Mutations in a nanobody designed against CheE

The target was the Brevundimonas chemotaxis protein CheE: MTAPVKTTITSGTAVGTGEGATAVKVVSSLSKKMAEPGGLTVAAIERRSHERLLSHKHDAMQSVERAVSELEQRTARAMAEPDPELYRITSQMLDLAGFFDTGPLYDAGYSLCELLDVMQSRGRWSPDTVRVHVRALRLILKDDCQLTPHSTSLMEGLRAVLEHARKS

The starting nanobody, numbered sequentially along its chain, was: QVKLEESGGGLVQAGRSLRLSCAASEHLEDYFRVGWFRQAPGKERESVAVIFGRGGITSYADSVKGRFTISRDNAKKTLYLQMNSLKPEDTAVYYCAAQARGARQFDSWGQGTQVTVSS

The two are predicted to dock like this:
């Protein structure tokens, strides 16, 4: 198992920005056994750690929401030419989404990155296929990233779009 | 699992340039994305620059945009980071990393190379 340099999670500051900061995922050191003067119980330490993880997820999902909103704004405009910011925004969203279990949200963002890569490789540009992906991201977020018949159907549709784009 | 080995780090004066190299045991263009990360003392590891897929679209952290350039030589299986106009805040251990297709995170990492920028 090749782990990066393991970052021991310290209280309240372990939040990665999602811009590829993988140190936040190294939570296995969170339970490092330390008795402090003034006596936190093991249960209280575990509850504080859980509360901090939930706060980090909340902040990350707010950043994901902002990323999807920016993707919507950029793709609502005329897209006569590829917009390199689409890839940057999606990449940063994936860093956040991959750190937490966001199920279909991550898969849809991954599909968008693959679509953009295919279009770049082939010198083709299809803004409607990009808009389909961005709409799917919004719908998945509205469903709180739950794996449902709706999100499953969306992902099947995105897979078909991507497979069509891969054919020359 | 791809083996990644960084080189090119060192001590450099602010305003100067440095180029990092990452030798890979496999073709990096076959990965979902590959990139450079850095970790300064007391800070979390952060993304610096990433290349995606075979098409090679690049993405940069705002703090390095316009100063750093990521590139990839597919024939040599090598990833580069050209760092221009270096600042003391660029001081960090720099890591090369790759994310396999199907993985949800960067899952292959080099051991890191130290870059120190002095005034």
């Amino acid at each position: 198992m090749t782990a990066p340099v393991k970052t021991t999670i310290t209280s309240g500051t372990a939040v990665g920005t999602g811009e590829g900061a993988t140190a936040v995922k190294v939570v296995s050191s969170l339970s490092k056994k330390m008795a402090e003067p003034g006596g936190l119980t093991v249960a209280a330490i575990e509850r504080r750690s859980h509360e901090r993880l939930l706060s980090h997820k909340h902040d990350a999902m707010q950043s994901v929401e902002r990323a999807v909103s920016e993707l919507e704004q950029r793709t609502a405009r005329a897209m006569a030419e590829p917009d390199p910011e689409l890839y940057r925004i999606t990449s940063q969203m994936l860093d956040l989404a991959g750190f937490f279990d966001t199920g279909p949200l991550y898969d849809a963002g991954y599909s968008l990155c693959e679509l953009l890569d295919v279009m770049q490789s082939r010198g083709r540009w299809s803004p409607d296929t990009v808009r389909v992906h961005v709409r799917a991201l919004r719908l998945i977020l509205k469903d709180d990233c739950q794996l449902t018949p709706h999100s499953t159907s969306l992902m099947e549709g995105l897979r078909a779009v991507l497979e069509h784009a891969r054919k020359s | 699992q791809v083996k990644l080995e960084e080189s090119g780090g060192g001590l450099v004066q602010a305003g100067r340039s440095l180029r990092l190299s990452c030798a890979a045991s496999e073709h990096l263009e076959d990965y979902f994305r590959v990139g450079w990360f850095r970790q300064a003392p007391g800070k979390e590891r952060e993304s610096v620059a990433v290349i995606f897929g075979r098409g090679g679209i690049t993405s940069y952290a705002d703090s390095v945009k316009g100063r750093f350039t990521i590139s990839r030589d597919n024939a040599k299986k090598t990833l580069y980071l050209q760092m221009n106009s270096l600042k003391p805040e660029d001081t960090a251990v720099y890591y090369c990393a790759a994310q396999a297709r199907g993985a949800r995170q960067f899952d292959s990492w080099g051991q890191g190379t130290q870059v120190t920028v002095s005034s």

All structures and outcomes were computed rather than measured, with each mutation's effect inferred from how a structure prediction model scored the interface.

In round 1, Phe52→Val in CDR2 ranked worse than the starting design. The phenyl ring had lain against target Tyr87 and Ser91, whereas valine, in a shifted pose, reached only Tyr87. The lost packing may explain the decline.

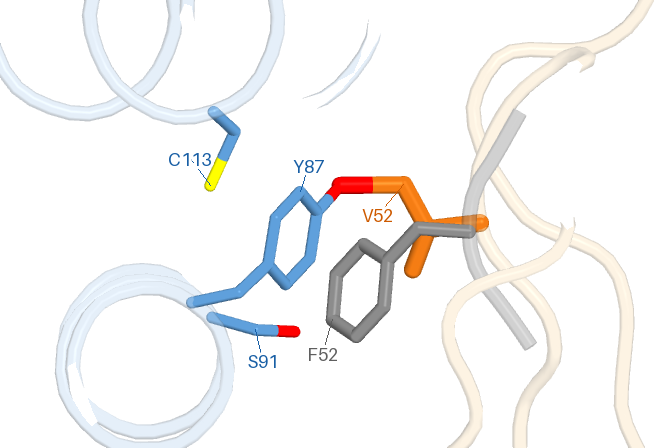
Phe52→Val near target Tyr87 and Ser91, with the old side chain gray, the new one orange and target residues blue. Each close-up shows one of several predicted models, with close polar atoms joined by dashes; the text goes by what most predictions agree on, which may be fewer bonds.

Round 2 made Gln105→Gly in CDR3, and predicted affinity rose. Glutamine had hydrogen-bonded to the backbone of target Gly98. The binder repositioned, and the glycine backbone replaced that of binder Arg104 in bonding to target Tyr106, perhaps helped by added flexibility. Gly105 was carried forward.

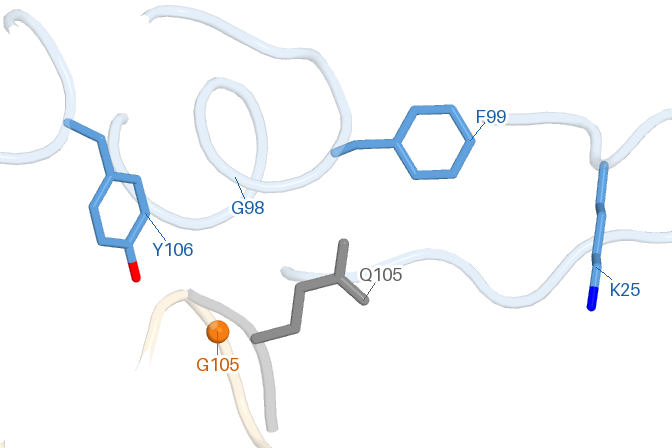
Gln105→Gly near target Gly98 and Tyr106.

Round 3, Gly55→Leu in CDR2, ranked far worse than the best design so far. The glycine's backbone hydrogen bond to target Asp117 gave way to side-chain contact with Gln120, and the pose moved. A bulky residue probably kept the loop from approaching Asp117 in the same way.

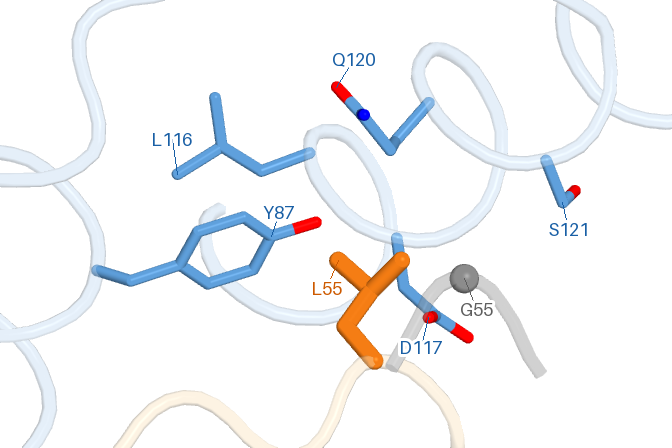
Gly55→Leu beside target Asp117 and Gln120.

With Arg104→Pro in CDR3, predicted affinity fell in round 4. Arginine had formed a salt bridge with target Asp107, rested against Tyr106 and hydrogen-bonded to the backbone of target Gly103. Proline offered only a backbone bond to Tyr106. As the binder shifted, its Gly105 lost the bond to that tyrosine, its Arg33 released the backbone of target Ser91, and its Ser59 left target Arg88.

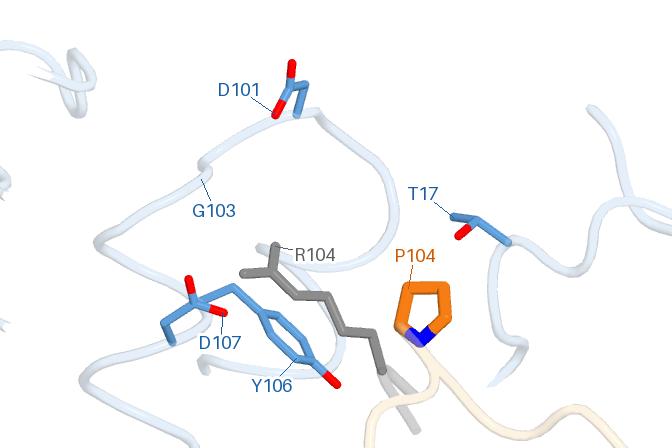
Arg104→Pro near target Gly103, Tyr106 and Asp107.

Gly55→Tyr, in round 5, was far inferior by the score. The ring met target Gln120 and Ser121 in an altered pose, but the backbone bond to Asp117 disappeared. As with leucine, new packing apparently could not compensate.

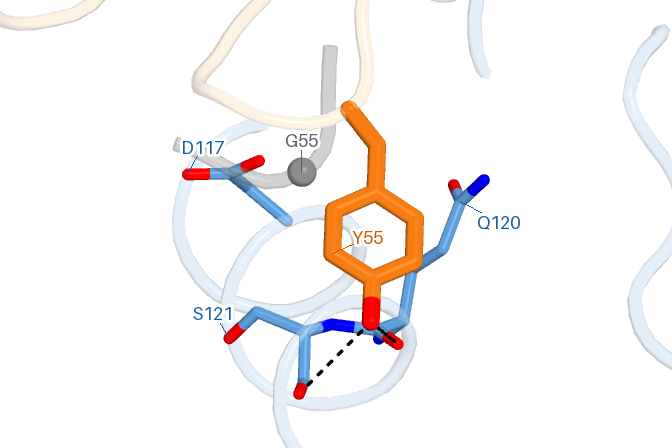
Gly55→Tyr beside target Asp117, Gln120 and Ser121.

Round 6 combined Tyr31→Phe + Gly55→Arg + Gln99→Leu, one in each CDR, and ranked far worse. Tyr31 had no consistent partner, while Gly55 and Gln99 had hydrogen-bonded to target Asp117 and Tyr106, respectively. The variant could not be placed reliably, and no single mutation could be blamed.

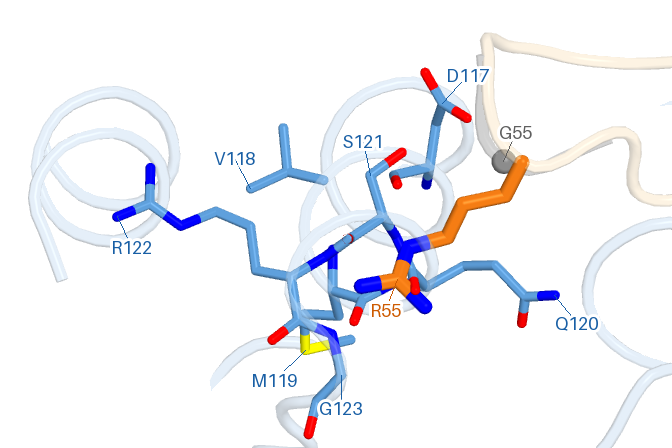
Gly55→Arg overlaid on the earlier pose, near target Asp117 and Gln120.

Round 7 introduced Gly53→Asp in CDR2, and predicted affinity fell. Glycine had only grazed target Asp117, and aspartate put another negative charge beside it, a likely source of repulsion. The pose changed, separating binder Ser59 from target Arg88 and breaking a salt bridge between binder Arg101 and Asp117.

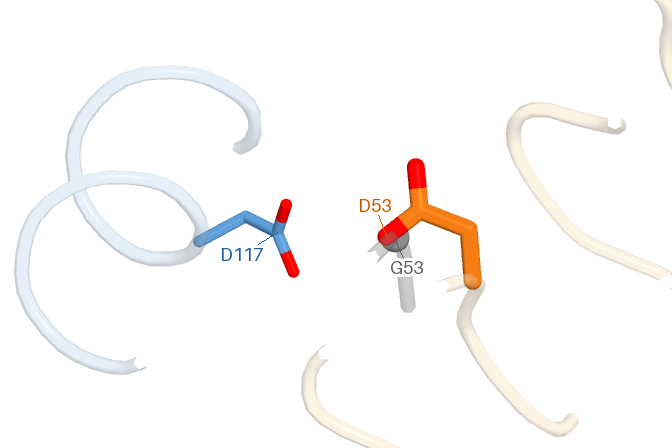
Gly53→Asp beside target Asp117.

In round 8, Ile57→Ala in CDR2 ranked better and was kept. Isoleucine had touched target Tyr87 and Gln120, while alanine retained only Tyr87, and binder Arg101 lost its salt bridge to target Asp117. These contacts did not explain the gain.

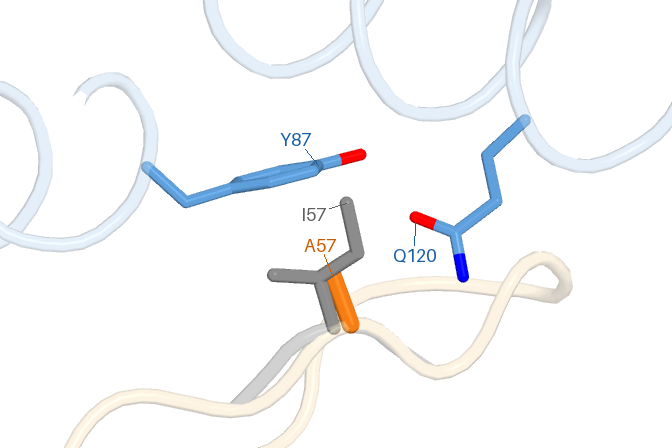
Ile57→Ala near target Tyr87 and Gln120.

Round 9, Ala57→Phe, was inferior by the score. The ring spread across target Pro84, Tyr87, Leu116 and Gln120, and binder Arg101 regained its bridge. However, binder Arg33 and Gly55 lost hydrogen bonds to target Ser91 and Gln120, and binder Lys65 lost its salt bridge to target Glu85. Accommodating the ring may have cost more than it contributed.

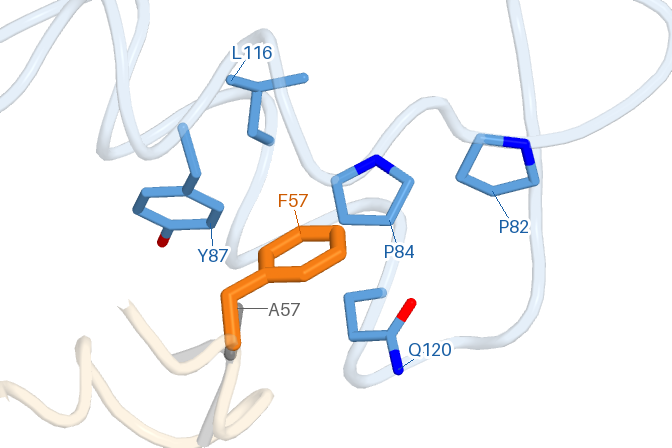
Ala57→Phe among target Pro84, Tyr87, Leu116 and Gln120.

Round 10 joined Phe52→Val + Ala57→Leu + Arg104→Ile, and predicted affinity rose. In a new pose, Val52 kept target Tyr87 and exchanged Ser91 and Cys113 for Asp117. Leu57 extended beyond Tyr87 to target Leu116 and Gln120, also bonding to Gln120 through its backbone. Ile104 gave up the bond to target Gly103 and lay against target Gly98 and Tyr106. Binder Ser59 and Tyr60 gained hydrogen bonds to target Gln92, and binder Gly56 took over Gly55's bond to Gln120. All three mutations were carried forward, with none separately creditable. Since Val52 alone had ranked worse, its companions may have offset or changed its effect.

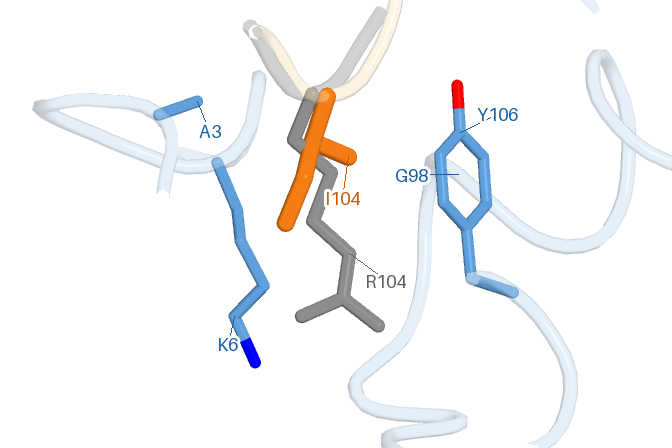
Arg104→Ile near target Gly98 and Tyr106, with the old binder overlaid on the new pose.

Ser59→Leu in CDR2 ranked far worse than the best design so far in round 11. Leucine still touched target Arg88 but had no hydroxyl to bond with Gln92. The binder moved, and its Val52, Gly56 and Leu57 lost contacts with target Asp117, Gln120 and Leu116, respectively, suggesting that the larger side chain unseated the loop.

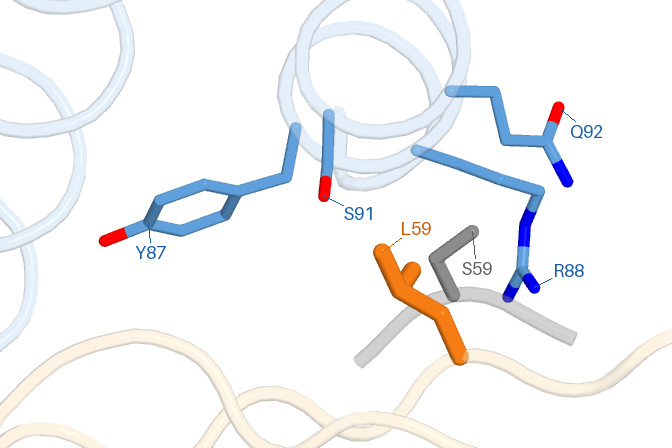
Ser59→Leu near target Arg88 and Gln92.

In round 12, Arg33→Tyr in CDR1 made predicted affinity fall sharply. Arginine had paired with target Asp95, hydrogen-bonded to Ser91 and lain along Leu94. No dependable pose emerged with tyrosine, plausibly because a neutral ring could replace neither the charge nor the hydrogen-bond network.

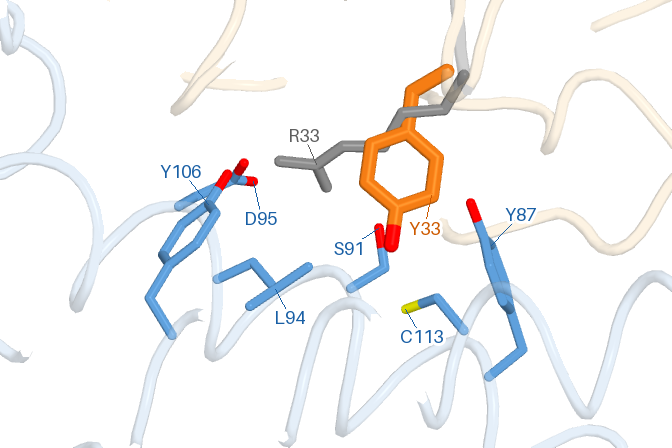
Arg33→Tyr overlaid on the earlier pose, near target Ser91, Leu94 and Asp95.

Round 13, Val52→Leu, left predicted affinity essentially unchanged. Leucine added target Cys113 to valine's partners, Tyr87 and Asp117, and binder Trp109 reached target Ala3. Binder Gly56 and Ser59 lost their bonds to target Gln120 and Gln92, perhaps cancelling those gains. Valine stayed.

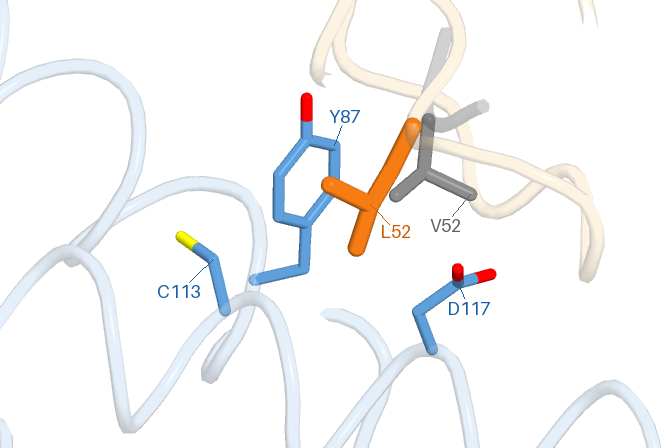
Val52→Leu among target Tyr87, Cys113 and Asp117.

Gly56→Trp + Ser59→Gly + Phe106→Val was far inferior by the score in round 14. In CDR2, Gly56 and Ser59 had bonded to target Gln120 and Gln92, while Phe106 in CDR3 had merely brushed target Asp95. Disruption of CDR2 was a plausible cause, but the new pose was too uncertain to interpret.

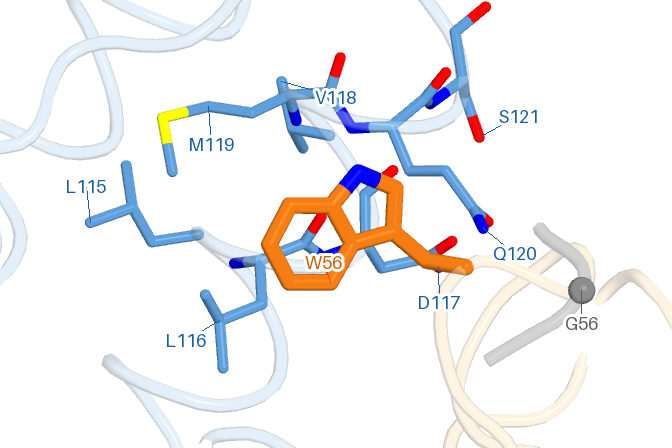
Gly56→Trp overlaid on the earlier pose, near target Leu116 and Gln120.

Round 15 tested Gly55→Arg alone, and predicted affinity fell steeply. Glycine's backbone had bonded to target Asp117, and although arginine offered a complementary charge, the model found no trustworthy placement. Together with leucine and tyrosine, this pointed to a need for glycine's small size or backbone freedom.

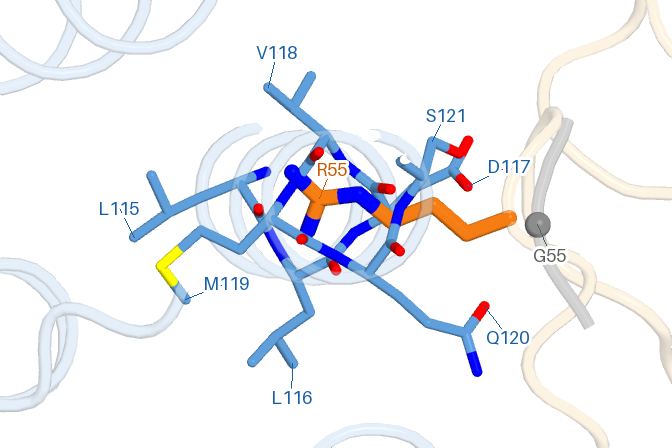
Gly55→Arg overlaid on the earlier pose, beside target Asp117 and Ser121.

In round 16, Val52→Phe + Leu57→Ile + Ala103→Ser ranked far worse. Phe52 traded target Asp117 for Ser91, and Ile57 lost target Leu116 and the backbone bond to Gln120. Ser103 in CDR3, like alanine, only skimmed target Tyr106 and Tyr110. The shifted binder gained a bond from its Gly55 to target Ser121 but lost those made by its Gly56, Ser59 and Tyr60. This suggested that the CDR2 reversions mattered most, although neither was isolated.

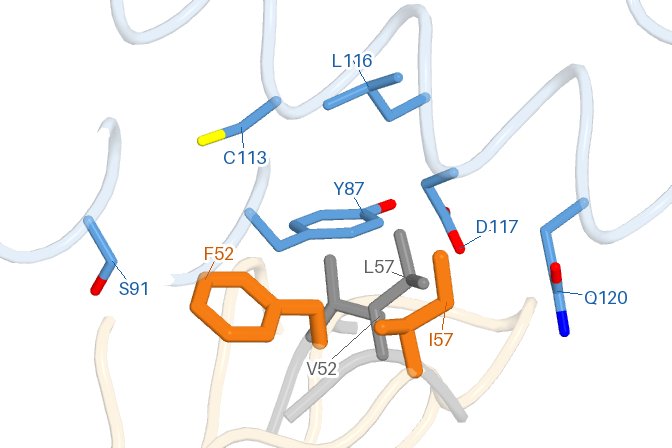
Val52→Phe + Leu57→Ile near target Tyr87, Leu116 and Gln120.

Round 17 brought Phe32→Tyr + Leu57→Ile + Gly102→Leu and a large fall in predicted affinity. Phe32 in CDR1 had nestled among target Leu94, Tyr110, Cys113 and Glu114, Leu57 had spanned target Tyr87, Leu116 and Gln120, and the Gly102 backbone in CDR3 had bonded to Tyr110. An added hydroxyl, altered branching or extra bulk could each have interfered, but there was no credible pose to distinguish them.

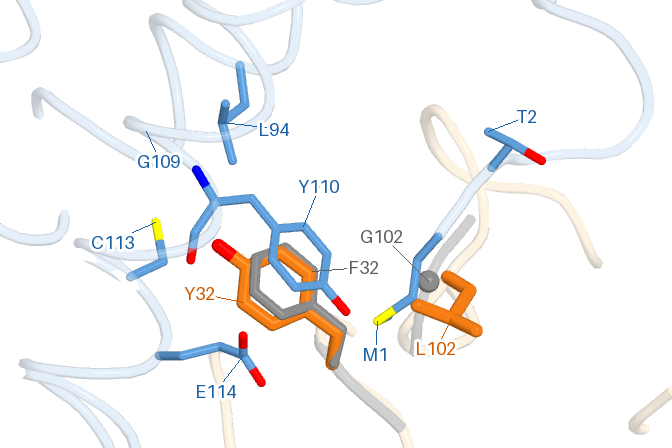
Phe32→Tyr + Gly102→Leu overlaid on the earlier pose, near target Leu94, Tyr110 and Glu114.

The best design overall came from round 10 and differed from the start by Phe52→Val + Ile57→Leu + Arg104→Ile + Gln105→Gly. It ranked far better than the starting nanobody and had a confidently predicted interface.

Its sequence was: QVKLEESGGGLVQAGRSLRLSCAASEHLEDYFRVGWFRQAPGKERESVAVIVGRGGLTSYADSVKGRFTISRDNAKKTLYLQMNSLKPEDTAVYYCAAQARGAIGFDSWGQGTQVTVSS

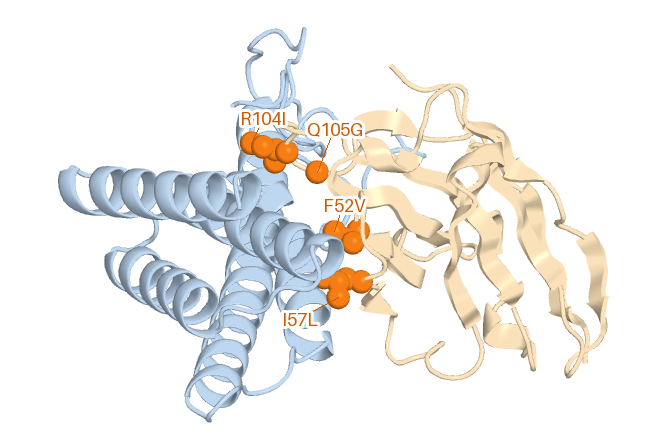
The final complex, with CheE pale blue, the nanobody pale orange and side chains that differ from the start as orange spheres.

Against CheE, the predictions favored arginine at binder position 33, paired with target Asp95, and a CDR2 backbone lying close to target Asp117 and Gln120. That loop did best with glycines at 53, 55 and 56, valine or leucine at 52 alongside leucine at 57, and a small, polar serine at 59 facing target Gln92. In CDR3, they favored glycine at 105 and, in combination, isoleucine at 104, both against target Tyr106. Binder Phe32, Gln99 and Gly102 also carried the modelled interface, though none was tested alone. The predictions argued against bulk at binder position 55, tyrosine at 33, leucine at 59, a negative charge at 53, phenylalanine at 57 and proline at 104.